Researcher: The problem is to cover a largely helical surface where greasy side chains lie among polar and charged ones, without leaving buried polar groups short of partners. The protein is a bacterial nitric oxide dioxygenase, and the binder is a 69-residue minibinder.

Target: MNDQQKRLVQTSFARIVPKSEYAAKVFYGRLFEIIPEVQPLFKSDLKTQGIKLFQVISFAVCSLDNMDELLPLLHDLGRRHVKYGTQDSHYAFVGESLIWTLEKVLKDDFTPEIRQAWLDVYSLMAAAMAEAASQEIT

Starting binder: MTFLERTYAGLSPELRRLYRREARELYRQARERAAEGSERSRRLGRIVRKFARKLERALRIVDEREAAQ

Predicted complex (target, then binder):
């Protein structure tokens, strides 16, 4: 990713975090709408789930300059998600729900450039997690 | 101002307390990874602990800045 994309993701994320309770409701609401069969996997209350989600995203966004730290975390997350029943198709729905959430929270500030930067970050994360998940089977 | 300080500066005091509590949980997770015994898991434990320190420091700085107002 280039420096401008990293800046776009970082500045837009900083605007989302103050609204993280609302953003988590939007995210999980959309996710359960588009793939309702995953809902039983989420047993914790949404406030706690939302804080954990945003901390993982914060780690990723903070580490965009340091793949030596980011990739091991993403690989570990991918391996653990296989144990909890996550499938490769789930990452596409998670990505759709994430983009939906960013659009709803940022509204007019969700520019095509910010959208593309988030798509690139999420694609990196999902690919790394899916790669580790496939290695768990082999 | 660091990325994490900017990111968490907009949180209400109540949300900052919740994020700080979850940041302390990251130390427990770092210990669990290290206890798995492999070099990979020990390295991951160090990475998670490093992030937990950065996050707690950022939240503390934001709290201190608000207290000075």
């Amino acid at each position: 990713m280039n420096d401008q994309q990293k800046r776009l993701v970082q500045t837009s994320f900083a605007r989302i975090v103050p609204k993280s309770e609302y953003a988590a409701k939007v995210f999980y609401g959309r996710l359960f709408e588009i793939i309702p069969e995953v809902q039983p996997l989420f047993k914790s209350d949404l406030k706690t789930q939302g804080i954990k989600l945003f901390q993982v995203i914060s780690f990723a966004v903070c580490s965009l300059d340091n793949m030596d730290e980011l990739l091991p975390l993403l690989h570990d997350l991918g391996r653990r998600h296989v144990k909890y029943g996550t499938q490769d198709s789930h990452y596409a729905f998670v990505g759709e729900s994430l983009i939906w959430t960013l659009e709803k929270v940022l509204k007019d500030d969700f520019t095509p450039e910010i959208r593309q930067a988030w798509l690139d970050v999420y694609s990196l994360m999902a690919a790394a997690m899916a790669e580790a998940a496939s290695q768990e089977i082999t | 101002m660091t990325f994490l300080e900017r990111t968490y500066a907009g949180l209400s005091p109540e949300l900052r307390r919740l994020y700080r509590r979850e940041a302390r949980e990251l130390y427990r997770q770092a210990r669990e990874r290290a206890a798995e015994g492999s070099e990979r898991s020990r390295r991951l434990g160090r990475i998670v602990r490093k992030f937990a320190r950065k996050l707690e420091r950022a939240l503390r700085i934001v709290d201190e800045r608000e207290a000075a107002q």

Modeller: All the structures and binding outcomes here come from computation, not measurement. The binder's first helix lies against the target's F13, A14, V17 and C62. Its second runs past the target's I51 and Q55 toward D76 and R80, and its third covers the target's F59, E69 and P72. Each step is compared with the incumbent, the best design so far.

Researcher: What happens with G10A in the first helix and K50R in the third?

Modeller: They are expected to make no real difference, so the starting design stays. Alanine adds a methyl against the target's P18, which glycine only grazed. Arginine keeps lysine's salt bridge to the target's E69 but loses the packing against it.

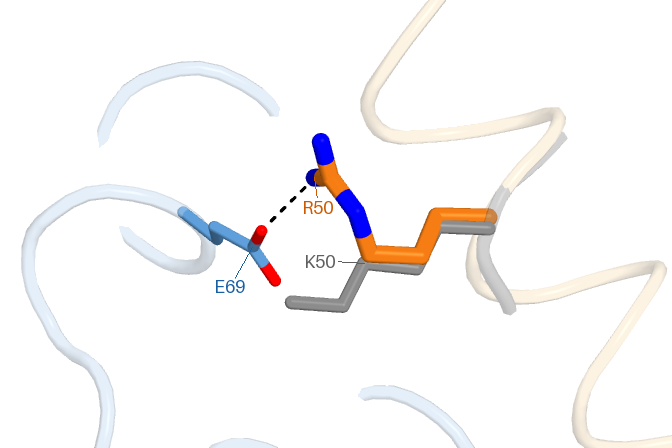
K50R beside the target's E69, with the old side chain in gray, the new one in orange and target residues in blue. Here and below, any dashes link polar atoms that lie close in one sampled model; only those that persist from model to model count as bonds in the text.

Researcher: And F3Y, near the start of the first helix?

Modeller: That replacement is expected to help, and it becomes the incumbent. Phenylalanine packed against the target's Q10, F13, V61 and C62. Tyrosine gives up F13, keeps the others and hydrogen-bonds to the backbone of Q10, while binder E22 loses its packing on the target's K52. The gain plausibly comes from a ring that still covers greasy surface and now has a hydroxyl with a partner.

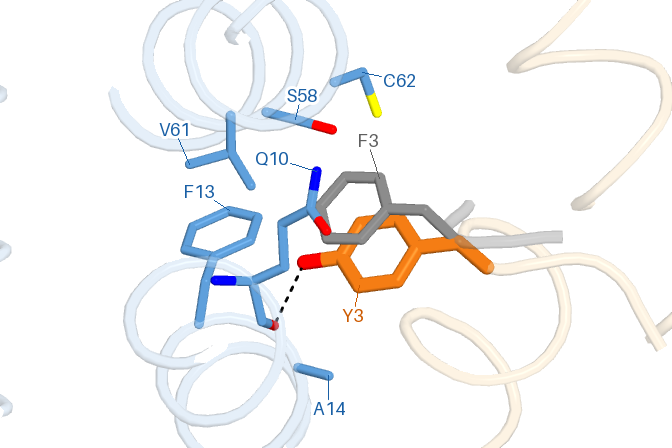
F3Y among the target's Q10, F13, V61 and C62.

Researcher: What about Y3L at the same position?

Modeller: Leucine is expected to hurt, so tyrosine stays. It still touches the target's Q10 and C62, but loses V61 and the backbone hydrogen bond. Binder T7 also loses the target's A14, though E22 regains K52. A shorter, purely greasy side chain seems unable to span this patch.

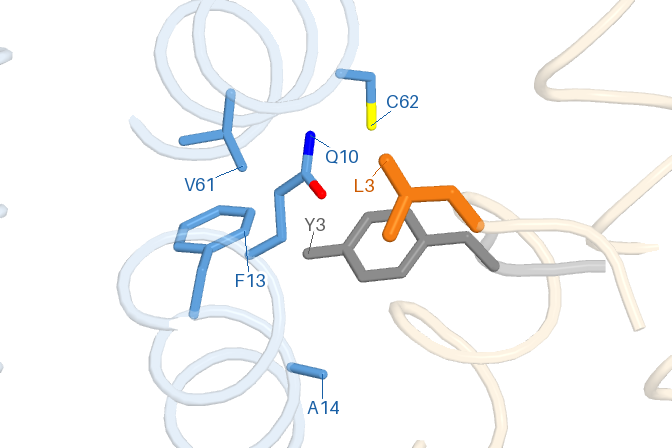
Y3L near the target's Q10, V61 and C62.

Researcher: Suppose each helix takes a replacement: T7F, R33Y and K50Q.

Modeller: The set is expected to hurt badly and is dropped. No reliable bound arrangement emerges, so only the old contacts can guide us. Binder T7 sat against the target's F13, A14 and V17, where a large ring might not fit. R33 and K50 formed salt bridges with the target's D76 and E69, which neutral side chains cannot. The blame cannot be divided.

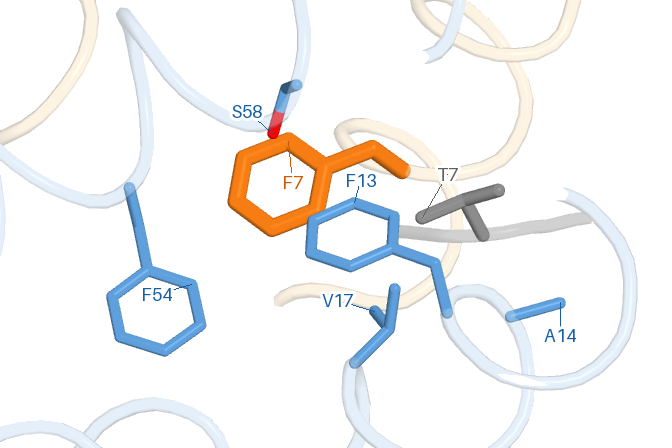
T7F beside the target's F13, A14 and V17.

Researcher: How do Y19V and E22H fare, both in the second helix?

Modeller: They too are expected to hurt greatly, and the binder has no dependable placement. Binder Y19 packed on the target's I51 and F54 and hydrogen-bonded to S20 and, through backbone, to Q55. E22 also lay against I51. Valine is short and less comfortable in a helix, so it may leave a gap, but histidine could contribute as well. Neither is kept.

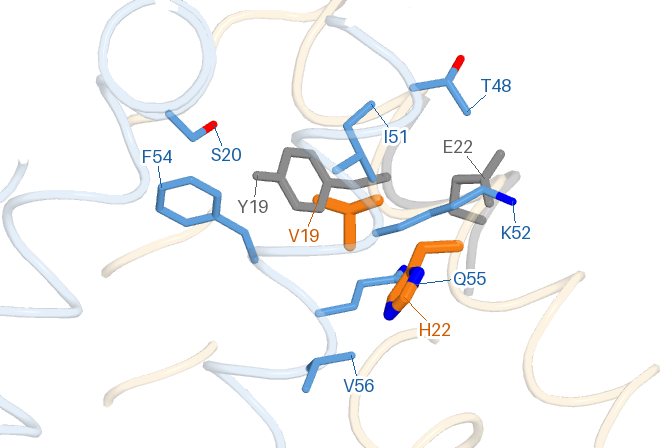
Y19V and E22H laid onto the earlier design's pose, near the target's S20, I51, F54 and Q55.

Researcher: What if E22L is paired with F51Y, in the third helix?

Modeller: Expect that pair to hurt severely, leaving the incumbent in place. The bound geometry is again uncertain. Leucine removes a charge beside the target's I51 and near K52. Binder F51 rested on the target's S58 and F59, and a hydroxyl at the ring's tip might find no partner there. Both explanations are conjecture.

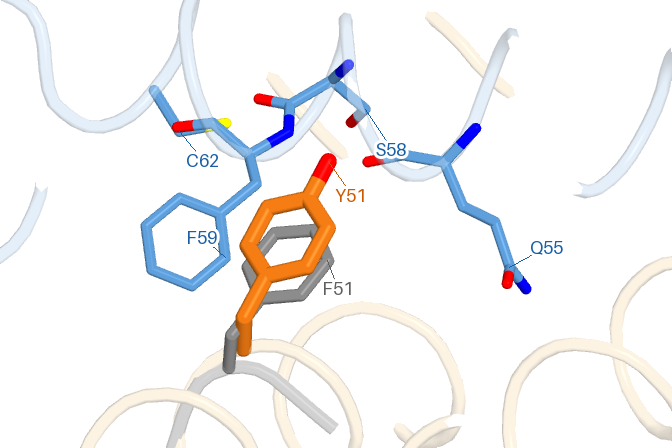
F51Y laid onto the earlier design's pose, beside the target's Q55, S58, F59 and C62.

Researcher: And R33Y on its own?

Modeller: Alone, it is expected to hurt a great deal, so arginine stays. Arginine formed a salt bridge with the target's D76 and packed on R80, despite their like charges. Tyrosine hydrogen-bonds to D76 and packs on it, but leaves R80. Farther away, binder T7 and L18 lose the target's F13 and I51, while binder E14 gains K47 and Y19 gains packing on V17 and S20. The lost ion pair or this resettling may be the cost in this background.

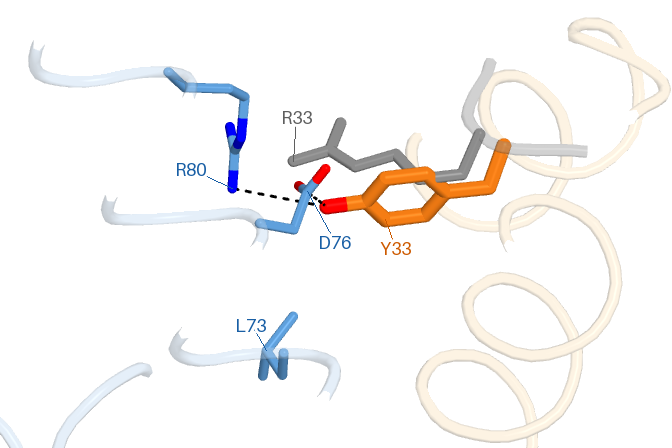
R33Y beside the target's L73, D76 and R80.

Researcher: What comes of E22Q, L26F and R33H, all along the second helix?

Modeller: They are expected to hurt heavily and are discarded, with no trustworthy complex to inspect. Glutamine neutralizes the binder residue lying on the target's I51. Phenylalanine adds bulk where leucine only brushed the target's Q55. Histidine, shorter than arginine and mostly neutral, is unlikely to keep the bridge to the target's D76. Any of these could matter.

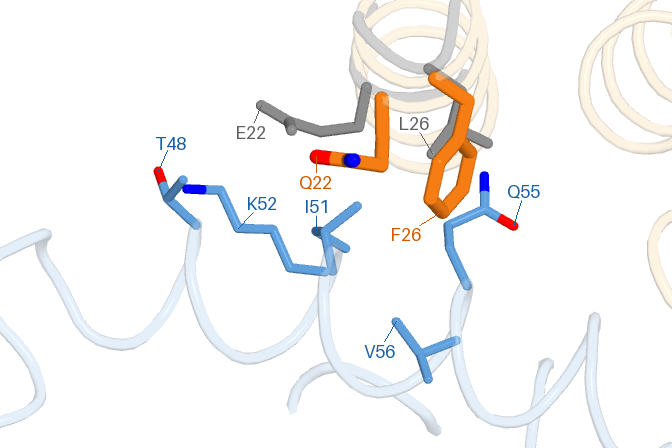
E22Q and L26F near the target's I51, K52 and Q55.

Researcher: Back in the first helix, what about Y3G with L4R?

Modeller: This is expected to hurt substantially, and no convincing pose remains. Glycine removes the side chain that engaged the target's Q10, V61 and C62, and it can loosen a helix. Arginine brings a charge to where leucine touched C62. Stripping this greasy patch is a reasonable explanation, and the incumbent holds.

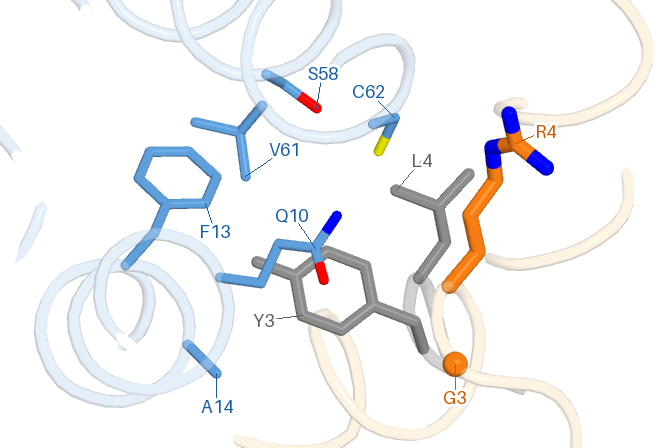
Y3G and L4R near the target's Q10, V61 and C62.

Researcher: What does L11Q do, in the loop after that helix?

Modeller: It is expected to hurt sharply, so it is not kept. Like leucine, glutamine packs on the target's V17, and it adds a hydrogen bond to that residue's backbone. Binder E14 also gains a salt bridge to the target's K47. These contacts do not explain the loss, though shedding water from an amide beside valine may be costly.

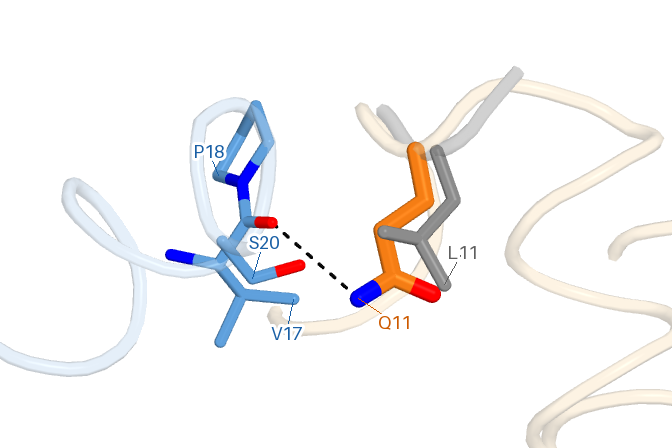
L11Q beside the target's V17, P18 and S20.

Researcher: How about Y19M, R33Y and F51W together?

Modeller: That combination is expected to help, and all three replacements enter the incumbent. Methionine gives up tyrosine's hydrogen bonds but packs on the target's I51, F54 and Q55. Tryptophan keeps the target's S58 and F59, reaches C62 and hydrogen-bonds to Q55, as its broad ring and ring NH allow. Binder Y33 trades arginine's salt bridge for a hydrogen bond to the target's D76, this time packing on both D76 and R80.

Elsewhere, binder E14 pairs with the target's K47, and L15 meets E21 and K47, while binder L4, Y8 and E22 lose some packing. No single replacement can take the credit. Since R33Y alone is predicted to hurt, its partners either change its effect or outweigh it.

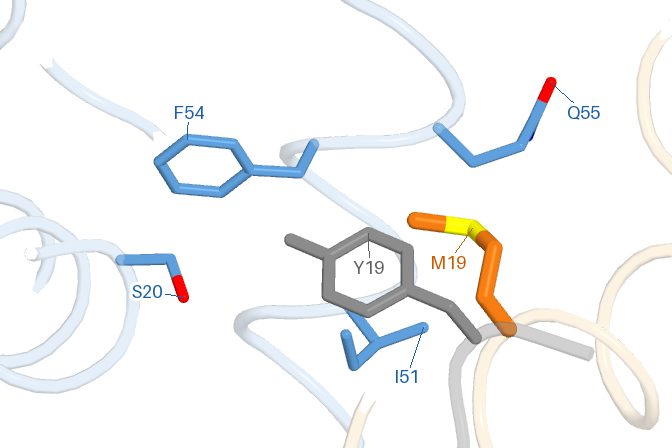
Y19M among the target's S20, I51, F54 and Q55.

Researcher: And L18D, in the second helix?

Modeller: Aspartate is expected to hurt markedly, so leucine stays. Leucine packed on the target's K47 and I51. Aspartate forms a salt bridge with K47 and still touches I51, but binder M19 loses I51 and Q55, and L15 loses K47. Binder L4 and E22 recover some packing. The new ion pair probably cannot repay placing a charge against isoleucine and disturbing the neighbors.

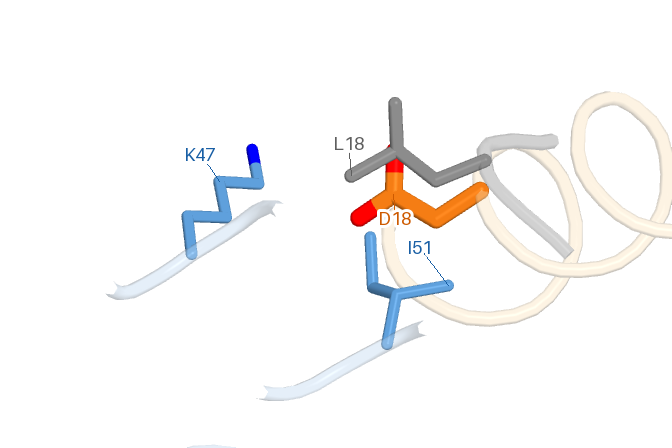
L18D beside the target's K47 and I51.

Researcher: What follows from G10F with L55E, in the first and third helices?

Modeller: The pair is expected to hurt considerably and is set aside. Both old residues had only glancing contacts. Phenylalanine now packs on the target's V17 and P18, and glutamate packs on and hydrogen-bonds to the target's Q55. Binder L4, Y8 and L11 gain packing too, but L15 loses the target's K47 and I51, and E22 loses Q55. The second helix may be displaced, though the contacts do not clearly account for so large a drop.

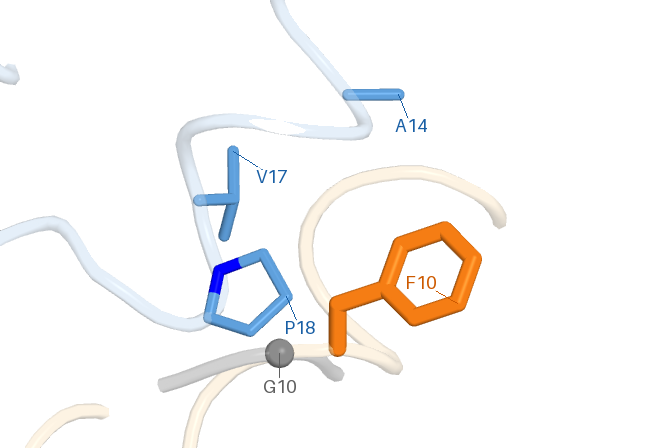
G10F near the target's A14, V17 and P18.

Researcher: What about R6F in the first helix with L11A in the loop?

Modeller: These are expected to help, and both join the incumbent. Arginine had no consistent contact, whereas phenylalanine lies on the target's A14. Alanine only skims the target's V17, where leucine packed. Binder L4, Y8 and E22 regain the target's C62, V17 and I51 respectively, while L15 loses E21, K47 and I51. The ring may cover spare greasy surface and the smaller loop residue may let the helix settle, but their effects are not separated.

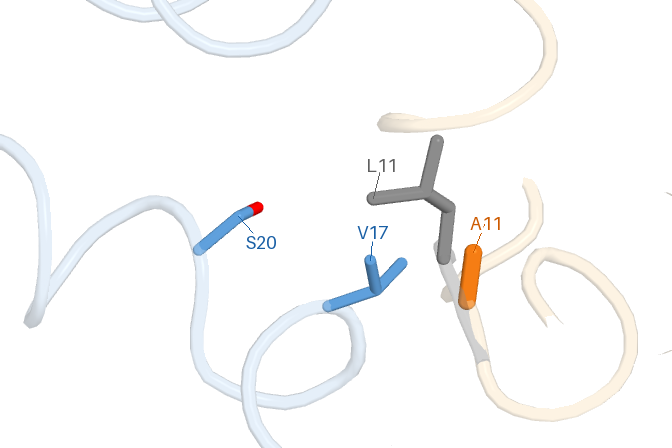
L11A near the target's V17 and S20.

Researcher: And Y3M with L55I?

Modeller: They are expected to hurt badly, so neither is adopted. Methionine keeps the packing on the target's Q10, V61 and C62 but cannot make tyrosine's hydrogen bond. Isoleucine loses leucine's faint contact with the target's Q55. Binder L15 gains the target's F54, but T7 loses A14, and Y8 loses both V17 and its hydrogen bond to S58. That fits a role for tyrosine in seating the first helix, although isoleucine may share the blame.

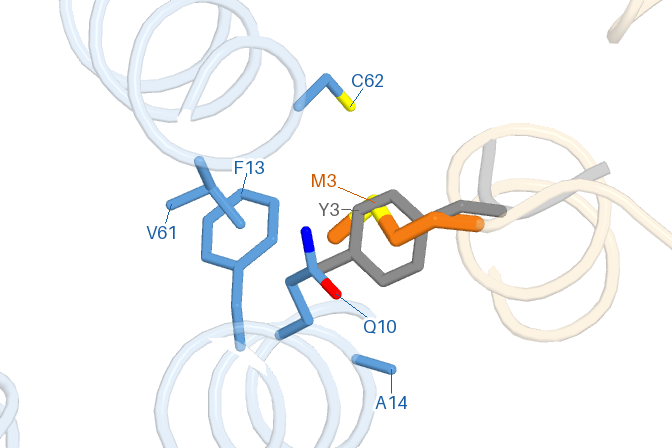
Y3M among the target's Q10, V61 and C62.

Researcher: What about E14P and E22Q in the second helix, with I47L in the third?

Modeller: The trio is expected to hurt greatly and is dropped, with the complex too uncertain to read. In the incumbent, binder E14 and E22 form salt bridges with the target's K47 and K52. These replacements remove both charges, and proline constrains the backbone. Binder I47 fits against the target's F59, E69 and P72, where leucine's different branching might matter.

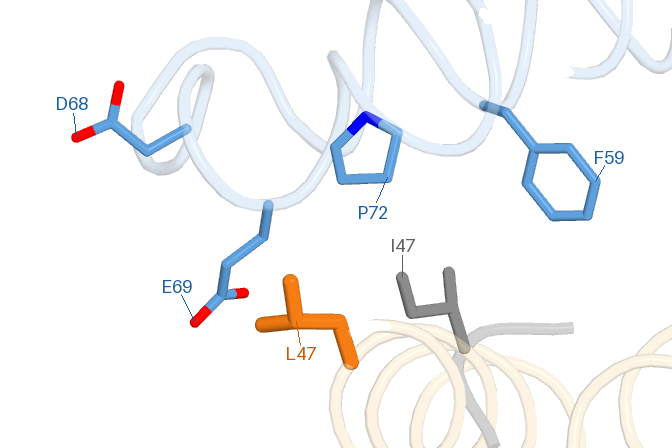
I47L near the target's F59, E69 and P72.

Researcher: Which design comes out best overall?

Modeller: It is the one carrying F3Y, R6F, L11A, Y19M, R33Y and F51W. Its interface is confidently modelled, and it is predicted to bind far better than the start.

Final binder: MTYLEFTYAGASPELRRLMRREARELYRQAREYAAEGSERSRRLGRIVRKWARKLERALRIVDEREAAQ

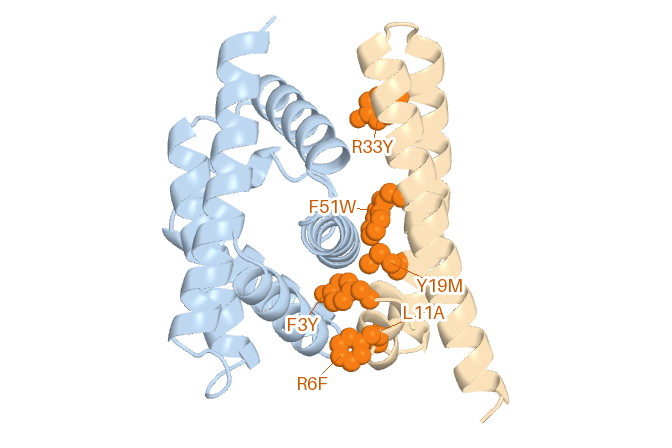
The whole final complex, with the target in pale blue, the binder in pale orange and side chains that differ from the start as orange spheres.

Researcher: So what does this target want from a binder?

Modeller: The predictions favor greasy packing supported by well-placed polar groups. The clearest preferences are tyrosine at binder position 3, reaching the target's Q10 backbone, and leucine over aspartate at 18, against the target's K47 and I51. Binder M19 on the target's I51 and F54, W51 on S58 and F59, and Y33 at D76 are favored as a set, as are binder F6 and A11.

The modelled interface also rests on binder T7 and Y8 by the target's V17, and on binder L44 and I47 around P72. Binder E14, E22 and K50 meet the target's K47, K52 and E69 with opposite charges, though their individual worth is not isolated.

The predictions argue against shrinking binder position 3, putting glutamine at 11 or aspartate at 18, and making R33Y alone. They also warn against trusting a new hydrogen bond or salt bridge without checking what it sits against and what packing is lost around it.